Scientist: A phenylalanine in a loop between helices marks this site on a LuxR C-terminal-related transcriptional regulator from Bacillota. The binder is an antibody Fv, numbered sequentially along each chain.

The target sequence is MHLTDSKEGDHLNDSKNFHQQSVLTKREREVFTILLQDKTTKEIAEELFISEKTVRNHISNVIQKLGVKGRAQAVIELVRMGELSL

The starting Fv is VH: QVQLQQSGPRLVRPSQTLSLTCAISGDSVSNDDVHWSWIRQSPSRGLEWLGRTYYDGRWRDDYAVSVKSRITVNPDTSRNQFTLQLNSVTPEDTALYYCARFWDGVEPPPDEFDYWGQGTLVTVSS VL: QSALTQPASVSGSPGQSITISCTGTSSDPRLLAFVSWYQQHPDKAPKVLLYEVNKRASGVSSRFSGSKSGNTASLTISGLQAEDQADYHCSSPLKGVGIVFGGGTKLTVL

Modelled complex:
Amino acid sequence: MHLTDSKEGDHLNDSKNFHQQSVLTKREREVFTILLQDKTTKEIAEELFISEKTVRNHISNVIQKLGVKGRAQAVIELVRMGELSL
Amino acid sequence: QVQLQQSGPRLVRPSQTLSLTCAISGDSVSNDDVHWSWIRQSPSRGLEWLGRTYYDGRWRDDYAVSVKSRITVNPDTSRNQFTLQLNSVTPEDTALYYCARFWDGVEPPPDEFDYWGQGTLVTVSS
Amino acid sequence: QSALTQPASVSGSPGQSITISCTGTSSDPRLLAFVSWYQQHPDKAPKVLLYEVNKRASGVSSRFSGSKSGNTASLTISGLQAEDQADYHCSSPLKGVGIVFGGGTKLTVL
């Protein structure tokens, strides 16, 4: 639990931190940002113009990357890491 | 290699139904990583997304508000194609019509029409 | 009522750089977050150049780059070549609507 990415991303060291600072792809970040708004998978899919299957797959990929048990734990971990803001 | 081949009439009379077909090779219409769309192009409105069909556990469709009351996009799994039907056409529907594949997988690139048909110029007039 | 506004035309000389803008009219903060750019030569279907604002599609020259600032996305073409003469379209998902396209920009290489 020692990831210290900038909240705003204003001043990133681009060398060693490039691939490890952002555990989220741009689409994954957008999915979880909307998920924090207490939206259903269907609502997220409608907002992003993708299928519900693809939303679920983005969520699953993040869960797997973080090594956590489910989406609730993923949200907690992402907030702790500074990747999401409440 | 994905290829989209369009067919259909080039002249349609006002009030009739415009029907176009997009035959798919190199992919399946049932591929659940993609959506199948119709897009048209005219000098006055540029490119205009009309609607899509896709498979996500069942067949789904979405249509642009401007044509929602008149449009149907249907898959045909037996012929590996999808179709456009636009009812009650007027001269305002004169346009170059494209079918296109929209990538909806988790691998990049998202939000991209990556394969397009050759286009069909449809004229609506008496 | 286009949600994305592009200039009707731009021009440049071979070897120069030009920029084509795509400006959103919606206050939705997600508009243009996933802007794509398409190149269309005469009598041809559009071909994707960029996605996710600034990522190049497979096989696209590094002369094509993209950026976004506020409600405006930009396509920049450096080292203009004769074959760059084409129409360019931006697109973005728009909540409650579907995919929207800009009106298109005709690039002339002089």

How do they meet?

Colleague: Every structure and binding effect here is computed, and none is measured. Target Phe49 lies against VH Trp49, Arg52 and Phe102 and VL Ile99. VH also covers much of the target from Ile50 to His58, while VL faces target Lys26, Arg27, Glu30 and Glu47. Each round is compared with the template, the best design so far.

Scientist: What does VL Arg30→Ser + VL Lys95→Arg do?

Colleague: It is predicted to impair binding. Arg30 in CDR-L1 forms salt bridges with target Glu30 and Glu47, and Lys95 in CDR-L3 also pairs with Glu47. Serine cannot supply that charge, a plausible cost, but the variant has no reliable modelled placement and the two effects cannot be separated.

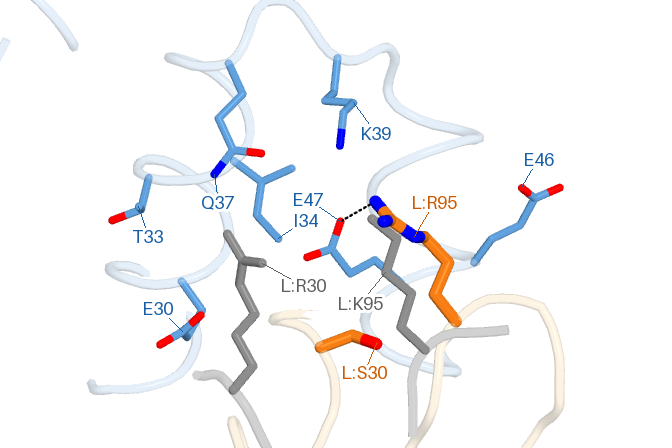
VL Arg30→Ser + VL Lys95→Arg near target Glu30, Lys39 and Glu47, with old side chains gray, new ones orange and target residues blue. Here and below, any dashes link polar atoms that lie close in one sampled model; the discussion ignores those that don't recur across predictions.

Scientist: And VH Asp33→Thr + VH Asp104→Ala?

Colleague: That design is expected to be a much weaker binder. Asp33 in CDR-H1 pairs with target Lys53, while Asp104 in CDR-H3 hydrogen-bonds to target Ser51 and Thr54. The new contacts are uncertain, but removing both carboxylates probably undoes much of this polar network.

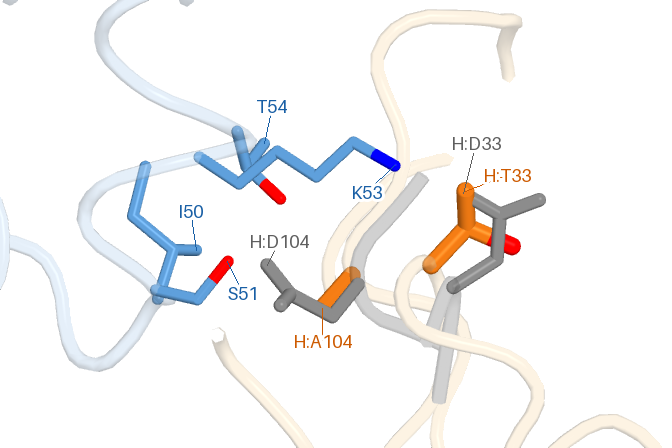
VH Asp33→Thr + VH Asp104→Ala with target Ile50, Ser51, Lys53 and Thr54.

Scientist: How about VH Phe102→Ala + VL Lys95→Arg?

Colleague: It scores below the template. Alanine removes the CDR-H3 ring that rests against target Phe49, and arginine keeps the charge facing target Glu47 but changes its shape. No trustworthy arrangement emerges, and either replacement could be responsible.

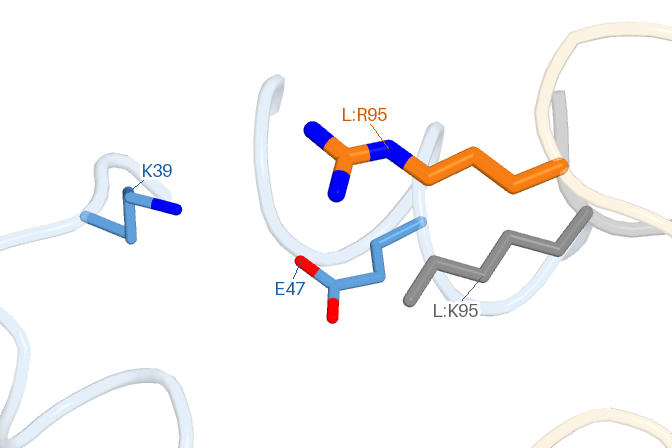
VL Lys95→Arg beside target Lys39 and Glu47.

Scientist: What happens with VL Phe34→Tyr?

Colleague: The Fv is predicted to bind more weakly. This CDR-L1 ring lies against target Lys26, Arg27 and Glu30. Tyrosine keeps those contacts and adds hydrogen bonds to Glu30 and the backbone of the other two, so the contacts don't explain the loss. Perhaps burying the hydroxyl costs more than its bonds repay.

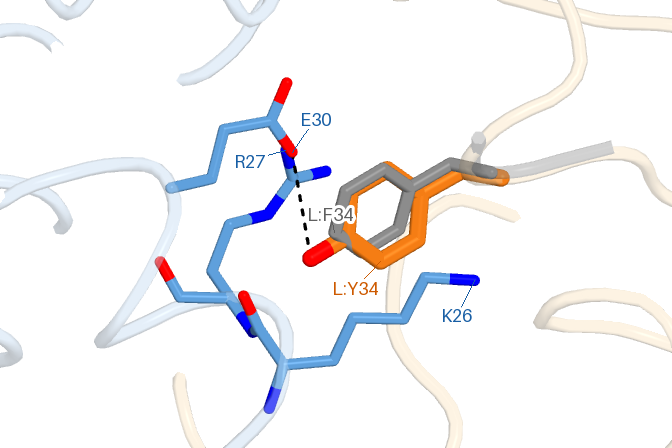
VL Phe34→Tyr with target Lys26, Arg27 and Glu30.

Scientist: And VH Arg52→Leu + VH Pro110→Gly?

Colleague: The pair is predicted to be strongly deleterious. Arg52 in CDR-H2 leans on target Phe49 and donates a hydrogen bond to its backbone, which leucine's side chain cannot do. Pro110 only grazes target Arg27, though glycine might loosen CDR-H3. Without a dependable model of this complex, both explanations remain inferences.

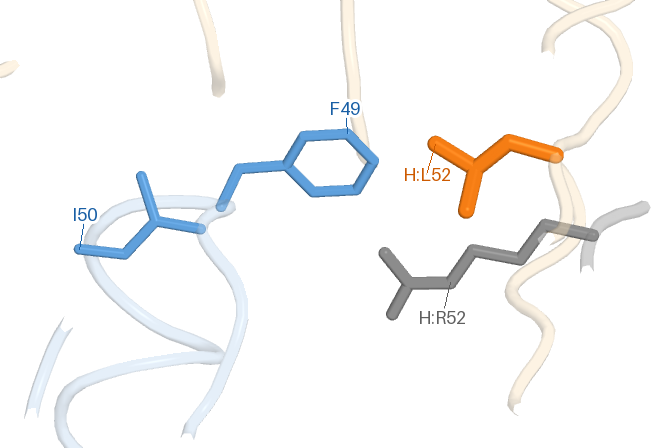
VH Arg52→Leu next to target Phe49 and Ile50.

Scientist: What comes of VH Phe102→Arg + VL Ala33→Ser?

Colleague: Together they are predicted to improve binding, and both enter the template. VH Arg102 trades ring packing for a hydrogen bond to the backbone of target Phe49. It also sits near the like-charged target Arg27, which loses its salt bridge with VH Asp111. In CDR-L1, the backbone of Ala33 bonds to target Lys26, whereas Ser33 hardly reaches it. The new bond to Phe49 may outweigh these costs, but neither replacement is tested alone.

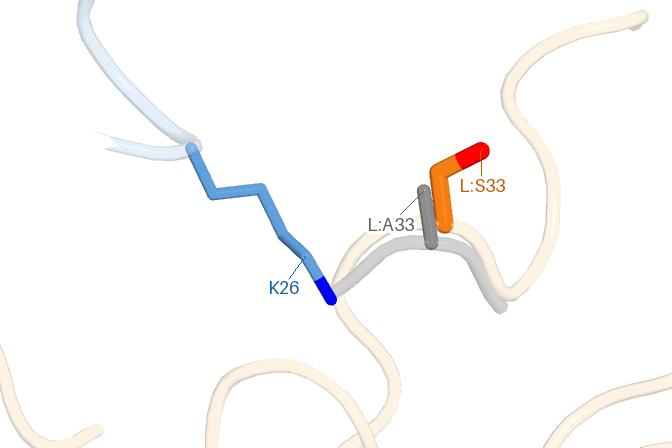
VL Ala33→Ser beside target Lys26.

Scientist: On that template, how does VH Asp104→Glu fare?

Colleague: It scores far below. Aspartate fits against target Ile50 and Thr54, bonding to Thr54 and to both the backbone and side chain of target Ser51. Glutamate has the same charge and one more methylene, and the variant finds no convincing fit. That suggests side-chain length matters here.

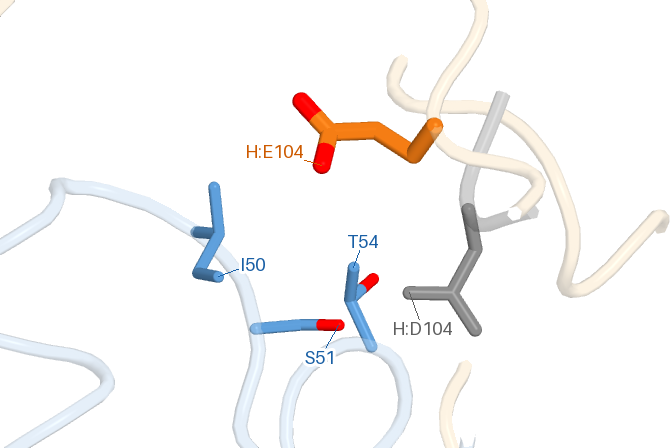
VH Asp104→Glu with target Ile50, Ser51 and Thr54.

Scientist: What about VH Asp32→Gln + VL Phe34→Tyr?

Colleague: This design is predicted to bind far more weakly. In CDR-H1, Gln32 still touches target Lys53 but lacks aspartate's salt bridge and backbone hydrogen bond. The tyrosine keeps its packing and bonds to target Arg27 and Glu30. The Fv shifts, restoring the VH Asp111 bridge to Arg27 but costing VH Asp56 its contact with target Ser51 and its bonds to the backbone of target Glu52 and Lys53. Those losses may compound the tyrosine's earlier penalty.

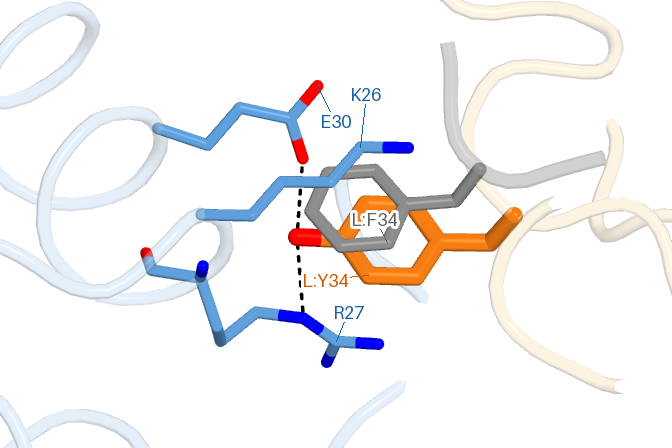
VL Phe34→Tyr near target Lys26, Arg27 and Glu30.

Scientist: And the round with VH Val106→His?

Colleague: That replacement is predicted to impair binding. The CDR-H3 valine nestles against Asn57 and His58 on a target helix, while histidine merely brushes Asn57. As the Fv moves, VH Asp104 gains packing with target Ser51, but VL Arg30 loses its bridge to target Glu30. The larger, polar ring may fit this surface less well.

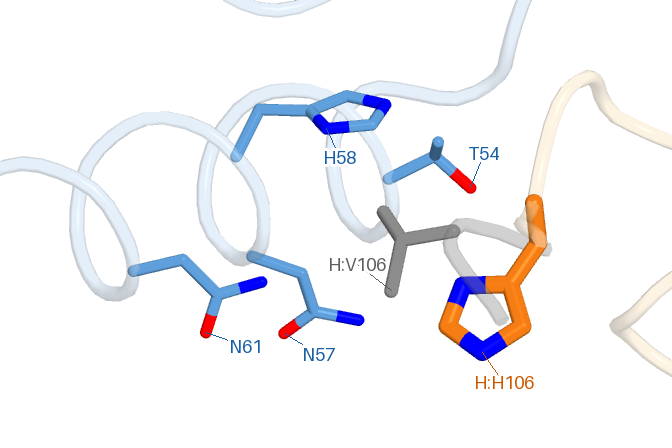
VH Val106→His with target Thr54, Asn57, His58 and Asn61.

Scientist: What does VL Leu94→Tyr give?

Colleague: A much weaker binder is expected. Leu94 in CDR-L3 has only a glancing contact with target Phe49, and tyrosine makes no lasting one. The Fv repositions and regains the bridge from VH Asp111 to target Arg27. The contacts don't account for the drop, though the bulkier ring might disturb the loop.

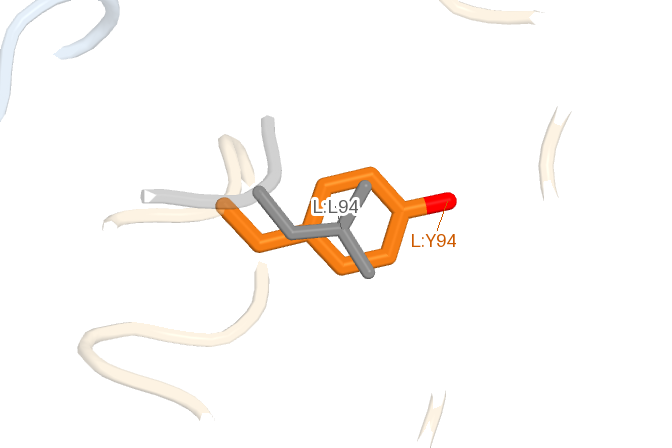
VL Leu94→Tyr, with no target residue close enough to be drawn.

Scientist: How about VH Val34→Ala?

Colleague: It is predicted to be beneficial, so it joins the template. Neither residue at this CDR-H1 position holds a contact with the target, so direct interactions offer no explanation. The Fv does settle differently, and a smaller side chain may let the loop carrying VH Asp32, Asp33 and His35 adjust.

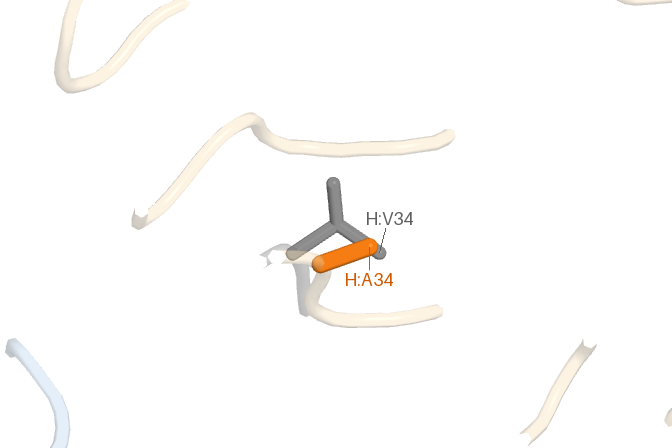
VH Val34→Ala, with no target residue near enough to appear.

Scientist: What is the effect of VH Asp56→Thr?

Colleague: It is predicted to impair binding severely. Asp56 in CDR-H2 accepts hydrogen bonds from the backbone of target Glu52 and Lys53 and pairs with target Arg56. A carboxylate suits such exposed amides at the start of a helix. Threonine keeps only a faint touch on target Ser51. VH Arg52 also loses its bond to target Phe49, and VH Tyr54 and Asp104 lose packing, so the aspartate probably steadies the whole patch.

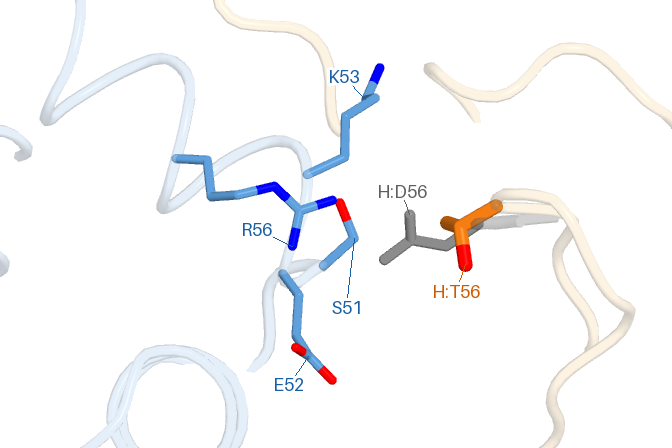
VH Asp56→Thr with target Ser51, Glu52, Lys53 and Arg56.

Scientist: And VH Arg60→Leu + VH Val106→Tyr?

Colleague: The combination scores below the template. Leucine gives up the CDR-H2 salt bridge to target Glu52. Where valine now touches only target His58, tyrosine also reaches target Asn57 and Asn61, hydrogen-bonding to the latter. The lost bridge may outweigh that gain, or a large ring may be unwelcome here, as histidine suggests.

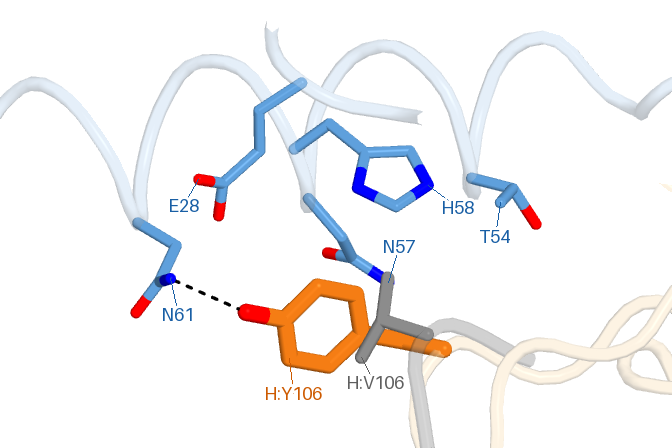
VH Val106→Tyr near target Asn57, His58 and Asn61.

Scientist: What happens with VL Gly98→Asn?

Colleague: The variant is predicted to bind much more weakly. This CDR-L3 glycine just skims target Phe49, and with asparagine the Fv cannot be placed with confidence. There may be no room for a side chain, or the loop may need glycine's backbone freedom.

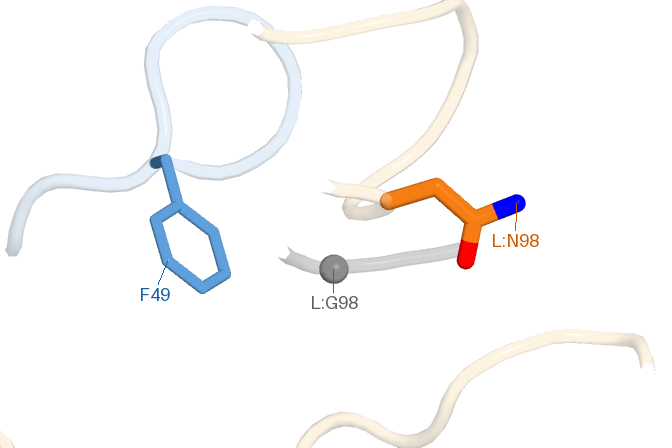
VL Gly98→Asn beside target Phe49.

Scientist: And VL Phe34→Glu?

Colleague: That is predicted to be highly deleterious. Glutamate gains a salt bridge with target Arg27 but sits close to the negative target Glu30 and loses the ring's contact with target Lys26. VL Arg30 also comes away from target Ile34. Together with the tyrosine result, this suggests that the patch, despite its charges, prefers a nonpolar ring against its side-chain stems.

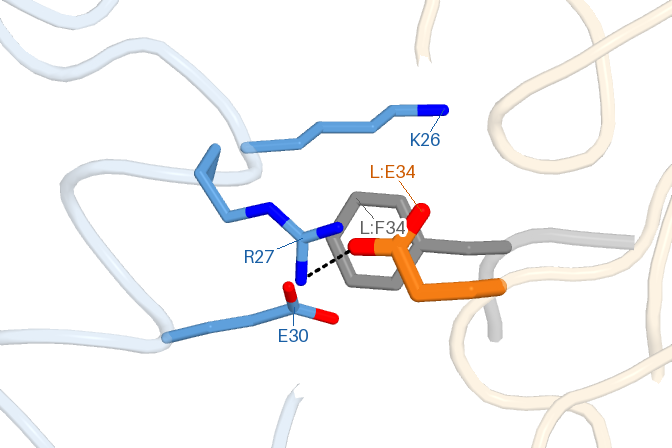
VL Phe34→Glu with target Lys26, Arg27 and Glu30.

Scientist: Which design is best overall?

Colleague: The one carrying VH Val34→Ala + VH Phe102→Arg + VL Ala33→Ser. It is predicted to bind far more tightly than the start, with moderate confidence in the modelled interface. In that model, VH Asp111 again pairs with target Arg27, and the backbone of VL Ser33 bonds to target Lys26.

Its sequence is VH: QVQLQQSGPRLVRPSQTLSLTCAISGDSVSNDDAHWSWIRQSPSRGLEWLGRTYYDGRWRDDYAVSVKSRITVNPDTSRNQFTLQLNSVTPEDTALYYCARRWDGVEPPPDEFDYWGQGTLVTVSS VL: QSALTQPASVSGSPGQSITISCTGTSSDPRLLSFVSWYQQHPDKAPKVLLYEVNKRASGVSSRFSGSKSGNTASLTISGLQAEDQADYHCSSPLKGVGIVFGGGTKLTVL

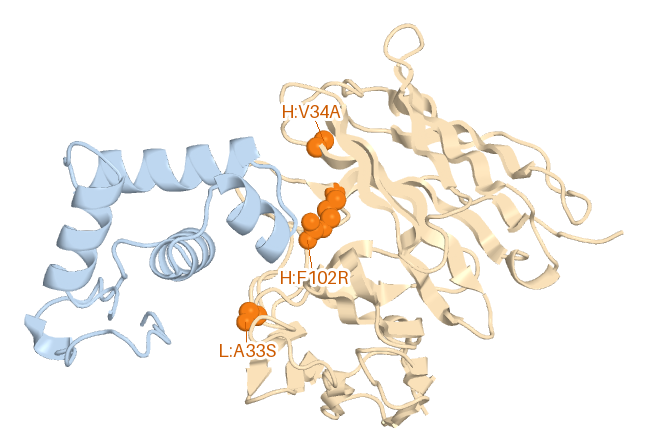
The whole final complex, with the target pale blue, the binder pale orange and side chains that differ from the start as orange spheres.

Scientist: So what does this target want from a binder?

Colleague: The predictions favor short carboxylates at VH Asp56 and Asp104, bonding to the target from Ser51 to Thr54. Around target Phe49, they favor packing from VH Trp49 and VL Ile99, with VH Arg52 and Arg102 bonding to its backbone. Complementary charges line the site: VH Asp32 and Asp33 by target Lys53, VH Arg60 by target Glu52, and VL Arg30 and Lys95 by target Glu47. The evidence for those arginines and charges comes only from paired replacements.

Elsewhere they favor a plain aromatic ring at VL Phe34, a compact hydrophobic side chain at VH Val106, and small residues at VH Ala34 and VL Gly98. They argue against lengthening VH Asp104, neutralizing VH Asp56, enlarging VL Leu94 or making VL Phe34 polar, even when that adds a hydrogen bond or salt bridge.